Side-chain swaps in a minibinder against a pyridoxamine 5'-phosphate oxidase domain protein

The starting design is a 71-residue minibinder that lays its second helix, and the loop before it, against a pyridoxamine 5'-phosphate oxidase N-terminal domain-containing protein. Every structure and binding outcome here comes from computation, not experiment.

Target: MAWWSDLVESEPEFAARVRARFQVRKHGTMATLRRDGSPRISGTEVDFAADGQLRLGSMAGALKALDLRRDPRVALHCPTEDTPEDDPGSWAGDAKIAGVAHEEPPAEDGSHRFRVELTEVVLTRVGDPPDHLVIESWHPGRGLHRRERR

Starting design: MSESLREEIQELEKKHYKEFRKYLKKELKKYRKAKKNGEDTGYSEAGLIAFIYDQFEDQFEGRVEQLEEKQ

The predicted pose of the binder on its target:
């Protein structure tokens, strides 16, 4: 079982890059599973909490929270960032997190709270020189693997 | 769907979107004040509106699902 703090401890620079992609804007994207197993996409704020954990919240009774209670598998994509037209090679990359949502006691306003157990974290970025992509993936127990794509 | 359930969903919808309009008005006021003060909020006004709408739509649908499960 791996939490955000475990990733930070083992791969601090990778974790920092992933976090930076998720914090470029306030709102990212999450995927959950509907009752019939089909996917749901919704907006979310991904919270890199002060205690070093990664959390998600939702309004009380929201469908995405009900989805996670039924099947806790979740995926997150970082916010979309506009690439400058005059410097396409300056793309900062994107990040994705897959995990399992563990429900915690609700906030005082009744909103749902979940702590995310990590199953996969992927960072895609432009290499140096910027003629290829670098894909870094991290899995509990396997650690960080690096691939390049031309 | 029963007539009784349809009426319950309609009543829920009225209450829910009254809450939404009140919440949105308050959040837009806060956003505009922050913008006037030169603060970087991390989103545009349109982005904030879309996000709040998405959250309330998701909540409404969840509330309807819970109501349907009581039948």
């Amino acid at each position: 079982m791996a939490w955000w703090s475990d990733l930070v401890e083992s791969e601090p620079e990778f974790a920092a890059r992933v976090r930076a992609r998720f914090q470029v804007r306030k709102h990212g994207t999450m995927a959950t599973l509907r009752r019939d197993g089909s996917p749901r996409i919704s907006g979310t704020e991904v919270d890199f909490a002060a205690d070093g954990q990664l959390r998600l919240g939702s309004m009380a009774g929201a469908l995405k929270a009900l989805d996670l209670r039924r099947d806790p598998r979740v995926a997150l994509h970082c916010p979309t960032e506009d690439t400058p037209e005059d410097d396409p090679g300056s793309w900062a990359g994107d990040a994705k997190i897959a995990g399992v949502a563990h429900e915690e006691p609700p906030a005082e306003d009744g909103s749902h709270r979940f702590r995310v157990e990590l199953t996969e974290v992927v960072l895609t970025r432009v290499g140096d020189p910027p003629d290829h992509l670098v894909i870094e993936s991290w899995h509990p127990g396997r650690g960080l693997h690096r691939r390049e794509r031309r | 769907m029963s007539e009784s359930l349809r009426e319950e969903i309609q009543e829920l919808e009225k209450k829910h979107y009254k809450e939404f309009r009140k919440y949105l008005k308050k959040e837009l006021k806060k956003y505009r004040k922050a913008k006037k003060n030169g603060e970087d909020t991390g989103y545009s006004e349109a982005g904030l509106i879309a996000f709040i709408y998405d959250q309330f739509e998701d909540q409404f649908e969840g509330r309807v699902e819970q109501l349907e499960e009581k039948q």

In the binder's loop, G42 makes a backbone hydrogen bond with target K26, and Y43 rests on target K26 and H27. Along the helix, F51, D54 and Q55 gather around the target strand carrying G43. Binder F56 and Q59 meet target M59, while D58 bonds to the backbone of target L63 and K64. Near the binder's end, E65 and E69 form salt bridges with target R35. Each mutant is built on the running best, initially this design, and compared with it.

The first mutant swaps F to V at position 51, where the ring lies against target H27, G43 and T44. The result is a predicted loss, and F51 stays. No reliable bound arrangement emerges with valine, whose short side chain probably cannot cover the surface that a glycine leaves open on the target strand.

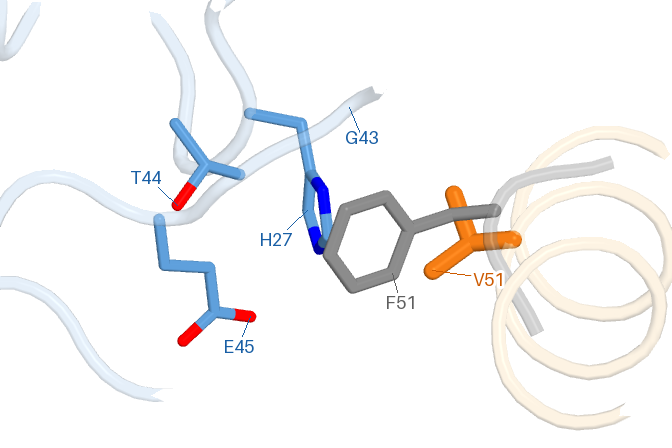
The F to V swap at position 51, with the old side chain gray, the new one orange, and target H27, G43, T44 and E45 blue. Throughout, dashed lines are the polar contacts of just the one model drawn; the description keeps to bonds found in a majority of the models.

The next mutant combines F to Y at position 51, Y to R at position 53 and E to Q at position 65. F51 covers the strand, Y53 has no stable contact, and E65 touches target L63 while pairing with R35. Predicted binding is improved, making this the running best. Y51 keeps the ring contacts and adds a hydrogen bond to the backbone of target E45. R53 stays off the target, Q65 rests on R35 and L63 without a salt bridge, and binder D58 loses its packing against target A62. The added bond may help, but the swaps cannot be credited separately.

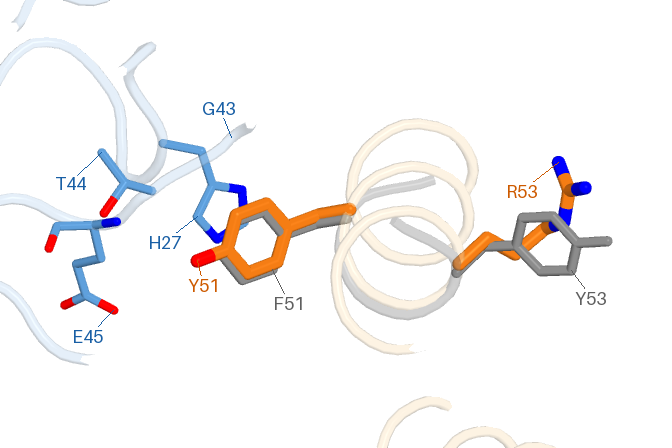
F to Y at position 51 and Y to R at position 53, with target H27, G43, T44 and E45.

Another mutant carries D to Y at position 54, F to Y at position 56 and D to N at position 58. The old residues engage, respectively, the backbone of target G43, target M59, and the backbone of target L63 and K64. A large predicted loss follows, and the swaps are dropped. The mutant cannot be placed with confidence. Crowding at position 54 or the missing charge at position 58 could be responsible.

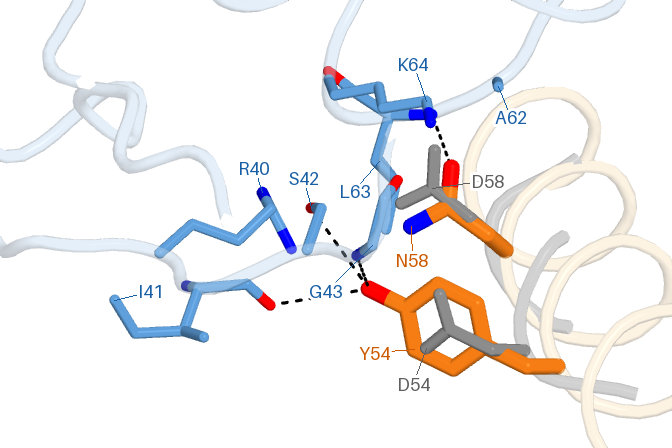
D to N at position 58 and D to Y at position 54, with target residues including G43, L63 and K64.

Further along the helix come G to E at position 62, Q to E at position 65 and E to D at position 69. G62 grazes target G61, A62, L63 and L66, Q65 leans on R35 and L63, and E69 pairs with R35. Predicted binding is sharply reduced, so none is kept. No convincing complex forms. One suspect is position 62, where glycine may permit a close approach that glutamate blocks.

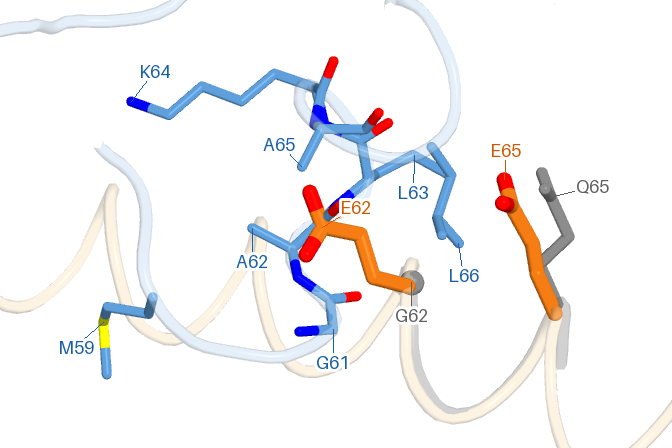
G to E at position 62 and Q to E at position 65, laid onto the earlier design's pose, with target residues including G61, A62, L63 and L66.

The following mutant pairs R to M at position 63 with Q to L at position 65. Binder R63 only brushes target A60 and G61, whereas Q65 sits against target R35 and L63. The pair is predicted to diminish binding and is set aside. M63 remains marginal, L65 merely skims target L63 and L66, and binder D54 loses its bond to target G43. The added hydrophobic surface apparently finds little to bury itself against.

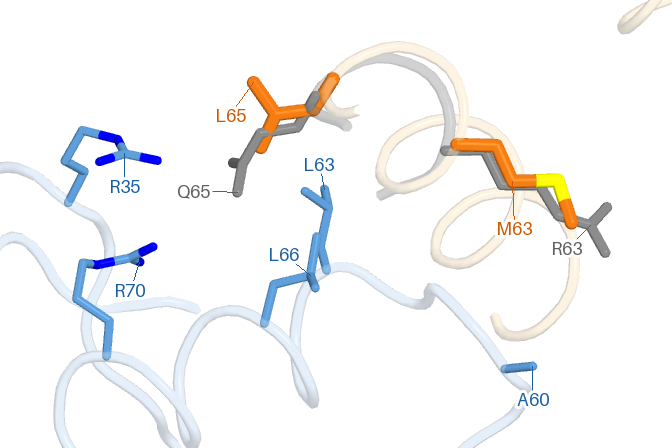
Q to L at position 65 and R to M at position 63, with target R35, A60, L63, L66 and R70.

A single swap, D to E at position 58, lengthens the residue that touches target L63 and bonds to the backbone of L63 and K64. Predicted binding is reduced, and aspartate remains. E58 contacts target A62, L63 and K64 and even gains a salt bridge with K64, but its bonds to the L63 backbone vanish. Binder D54 also lets go of target G43, and Q65 of L63. The shorter acid probably fits the backbone here in a way that a new charge pair cannot replace.

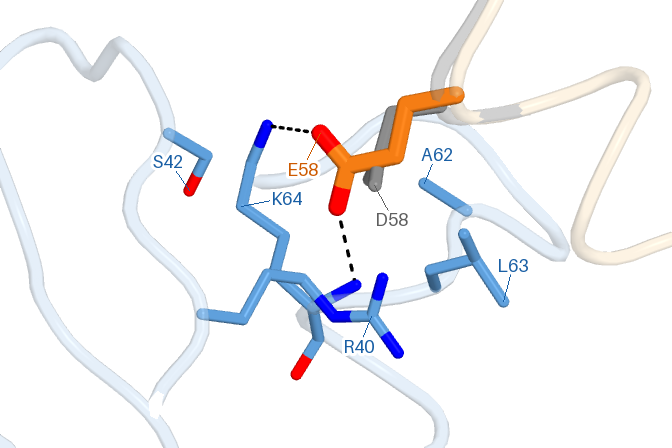
D to E at position 58, with target R40, S42, A62, L63 and K64.

Next is Q to Y at position 55, where glutamine hydrogen-bonds to target K64 and the backbone of G43. The predicted loss is large, and the running best stands. The model finds no dependable placement for this mutant. A rigid ring likely cannot reproduce the bonds of a slender, flexible amide.

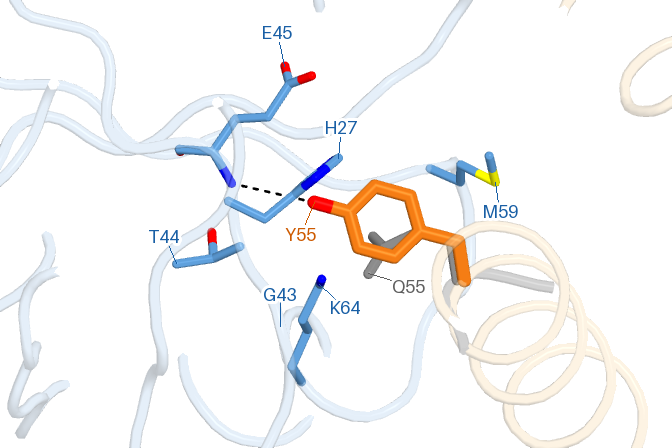
Q to Y at position 55, with target residues including G43, M59 and K64.

Y to T at position 51 is then combined with E to G at position 61. Y51 covers target H27, G43 and T44 and bonds to E45, while E61 touches target L63. Together the swaps are predicted to diminish binding greatly, and both are discarded. The bound position becomes uncertain. Losing the ring echoes the valine mutant, although glycine may also weaken the helix.

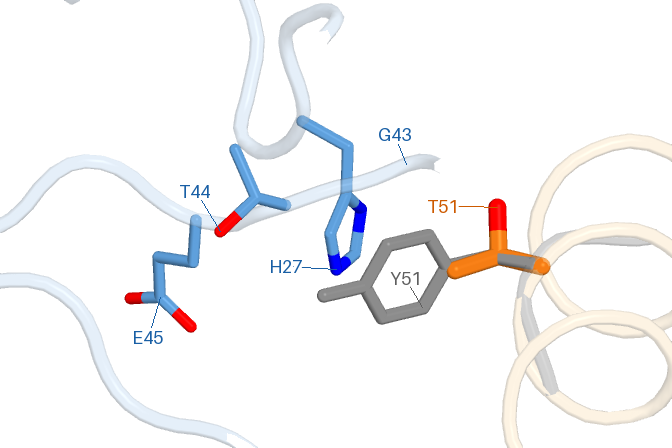
Y to T at position 51, with target H27, G43, T44 and E45.

In the binder's loop, Y to V at position 43 replaces the ring resting on target K26 and H27. This brings a predicted gain, and V43 joins the running best. Valine keeps only the K26 contact. Elsewhere, binder Y23 and Q55 settle against target M59, while Y51 and D54 lose their bonds to the backbone of target E45 and G43. The smaller residue may let the binder seat itself differently, so the benefit need not be local.

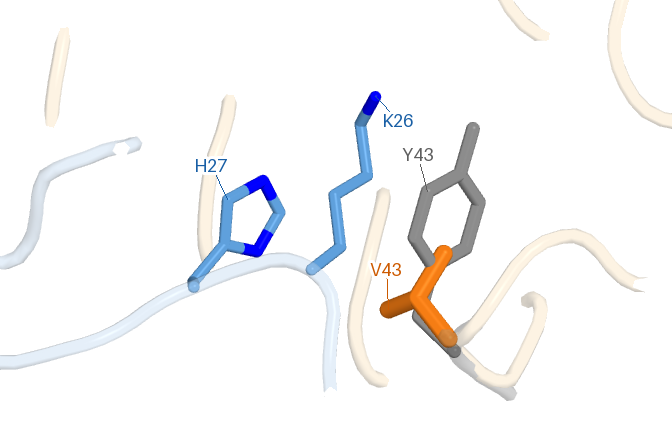
Y to V at position 43, with target K26 and H27.

The swap of V to N at position 43 puts a polar group where valine meets target K26. Predicted binding is reduced, so valine is retained. Asparagine makes only glancing contact with K26 and H27. A compact nonpolar group seems better suited to the hydrocarbon stretch of the lysine.

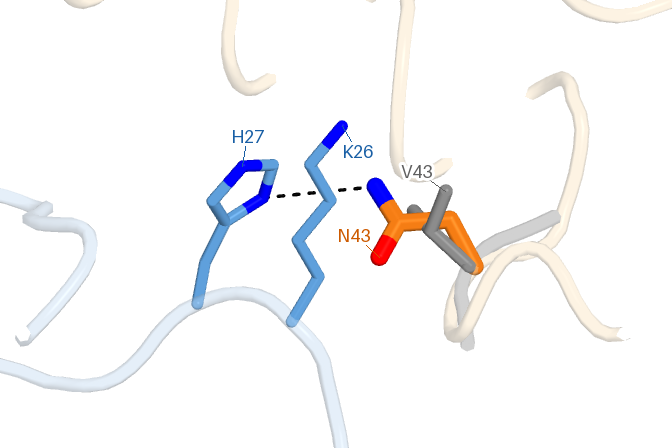
V to N at position 43, with target K26 and H27.

D to E at position 54 extends an aspartate that now has no lasting contact with the target. The swap is predicted to boost binding and is carried forward. E54 reaches target S42 and bonds to the backbone of G43, although binder Q55 gives up its own bond to G43 and Y23 leaves target M59. Extra reach is the likely benefit. The same swap gives a predicted loss at position 58, where aspartate already reaches its partners.

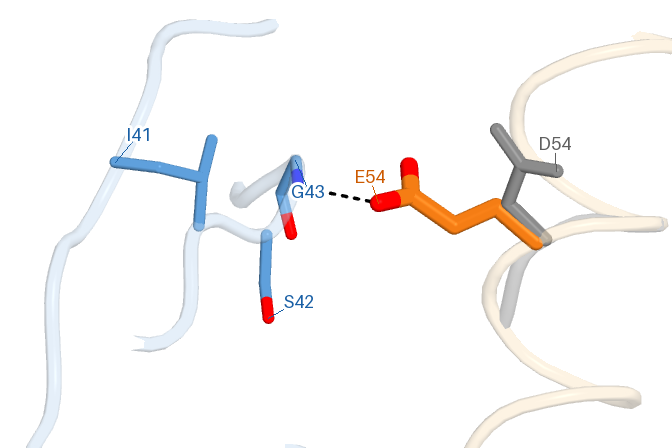
D to E at position 54, with target I41, S42 and G43.

With Y to W at position 51, a larger ring replaces the one covering target H27, G43 and T44. The outcome is a predicted loss, and tyrosine stays. Tryptophan touches the same residues, so the contacts do not explain the difference. Its shape may simply fit less closely.

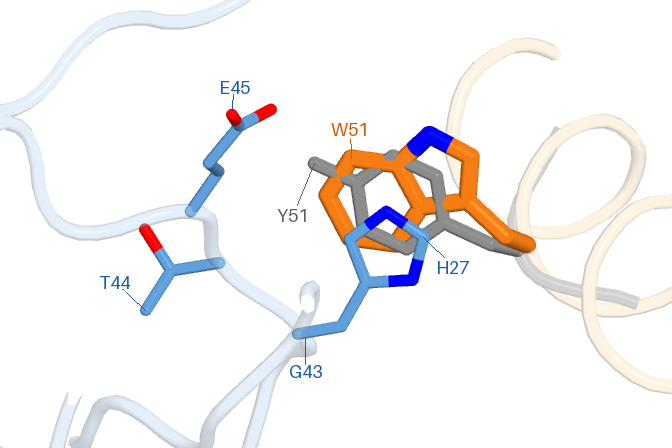
Y to W at position 51, with target H27, G43, T44 and E45.

Q to F at position 59 alters a residue that lies against target M59 and bonds to the backbone of A60. Predicted binding is greatly reduced, and Q59 is kept. Phenylalanine touches both residues but makes no hydrogen bond. Binder Y23 returns to target M59, while Q55 leaves M59 and regains its bond to G43. The exposed backbone of this target loop probably needs a polar partner.

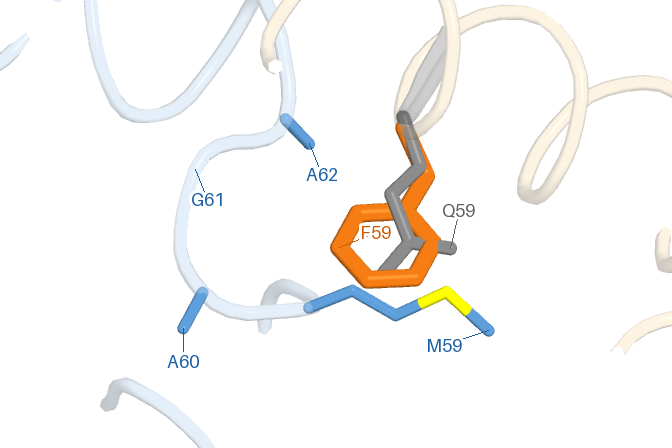
Q to F at position 59, with target M59, A60, G61 and A62.

Another mutant joins Y to L at position 51, Q to V at position 59 and Q to Y at position 65. Y51 covers the target strand, Q59 holds target M59 and A60, and Q65 now only grazes target R35, L63 and L66. A large predicted loss leaves the running best unchanged. No trustworthy complex is obtained. Removing both the ring at 51 and the amide at 59 is a plausible cause, given the earlier single swaps.

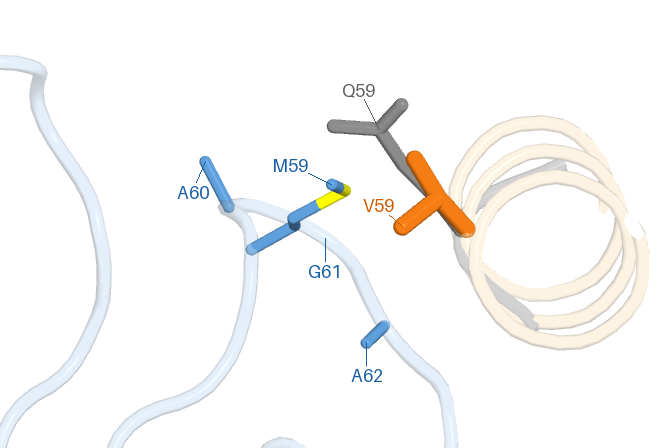
Q to V at position 59, with target M59, A60, G61 and A62.

H to N at position 16 comes together with E to D at position 69. H16, in the first helix, has no regular target contact, and E69 pairs with target R35. Predicted binding is improved, and both swaps enter the running best. N16 stays off the target, D69 keeps the salt bridge, binder Q65 regains contact with R35, and E61 leaves target L63. The shorter acid may favor a snugger arrangement around R35, but neither swap is isolated. Its presence here suggests that it was not the main trouble in the mutant carrying E62.

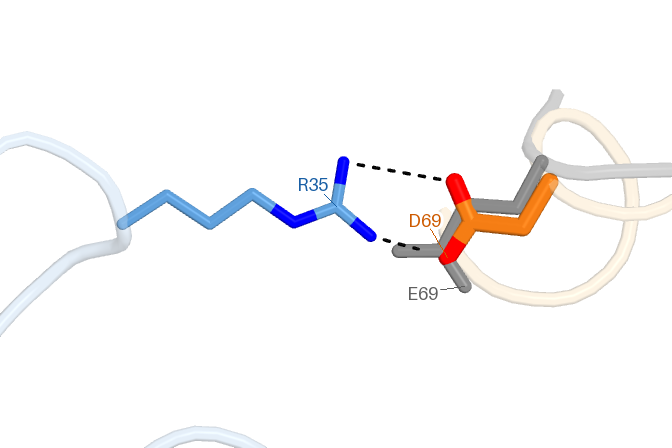
E to D at position 69, with target R35.

Q to R at position 55 replaces the glutamine that rests on target M59 and hydrogen-bonds to K64. This is predicted to diminish binding severely, and glutamine stays. Arginine keeps the M59 contact but loses the bond to K64, whose positive charge probably repels it.

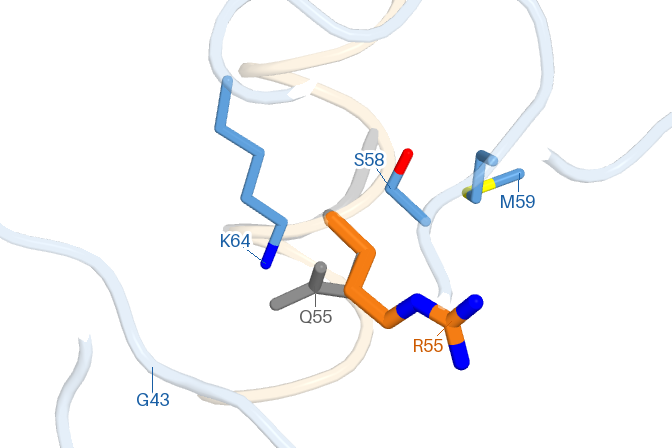
Q to R at position 55, with target G43, S58, M59 and K64.

The overall best design carries N16, V43, Y51, R53, E54, Q65 and D69. It shows a large predicted gain over the start, and its interface is modelled with confidence.

Final design: MSESLREEIQELEKKNYKEFRKYLKKELKKYRKAKKNGEDTGVSEAGLIAYIREQFEDQFEGRVQQLEDKQ

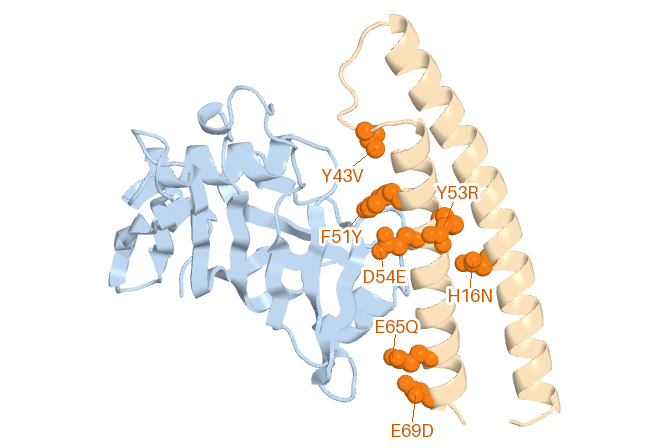
The whole final complex, with the target pale blue, the binder pale orange, and side chains that differ from the start as orange spheres.

Against this target, the predictions favor a helix whose polar side chains are matched in length to exposed target backbone. That means glutamate at binder position 54 for target G43, aspartate at 58 for target L63 and K64, and glutamine at 59 for target A60. A neutral glutamine at 55 suits target K64 and joins binder F56 and Q59 around target M59. Position 51 favors a single aromatic ring over target H27, G43 and T44.

At the edges, the predictions favor a compact nonpolar residue at binder position 43 against target K26, beside the backbone bond from G42. The best design also keeps an acid at 69 for target R35, with Q65 against target R35 and L63 and Q66 against target L66, though these are not tested singly. The swaps to avoid are a small or oversized residue at 51, asparagine at 43, a ring or positive charge at 55, a longer acid at 58 and a ring at 59. Less certainly, position 62 is best left small.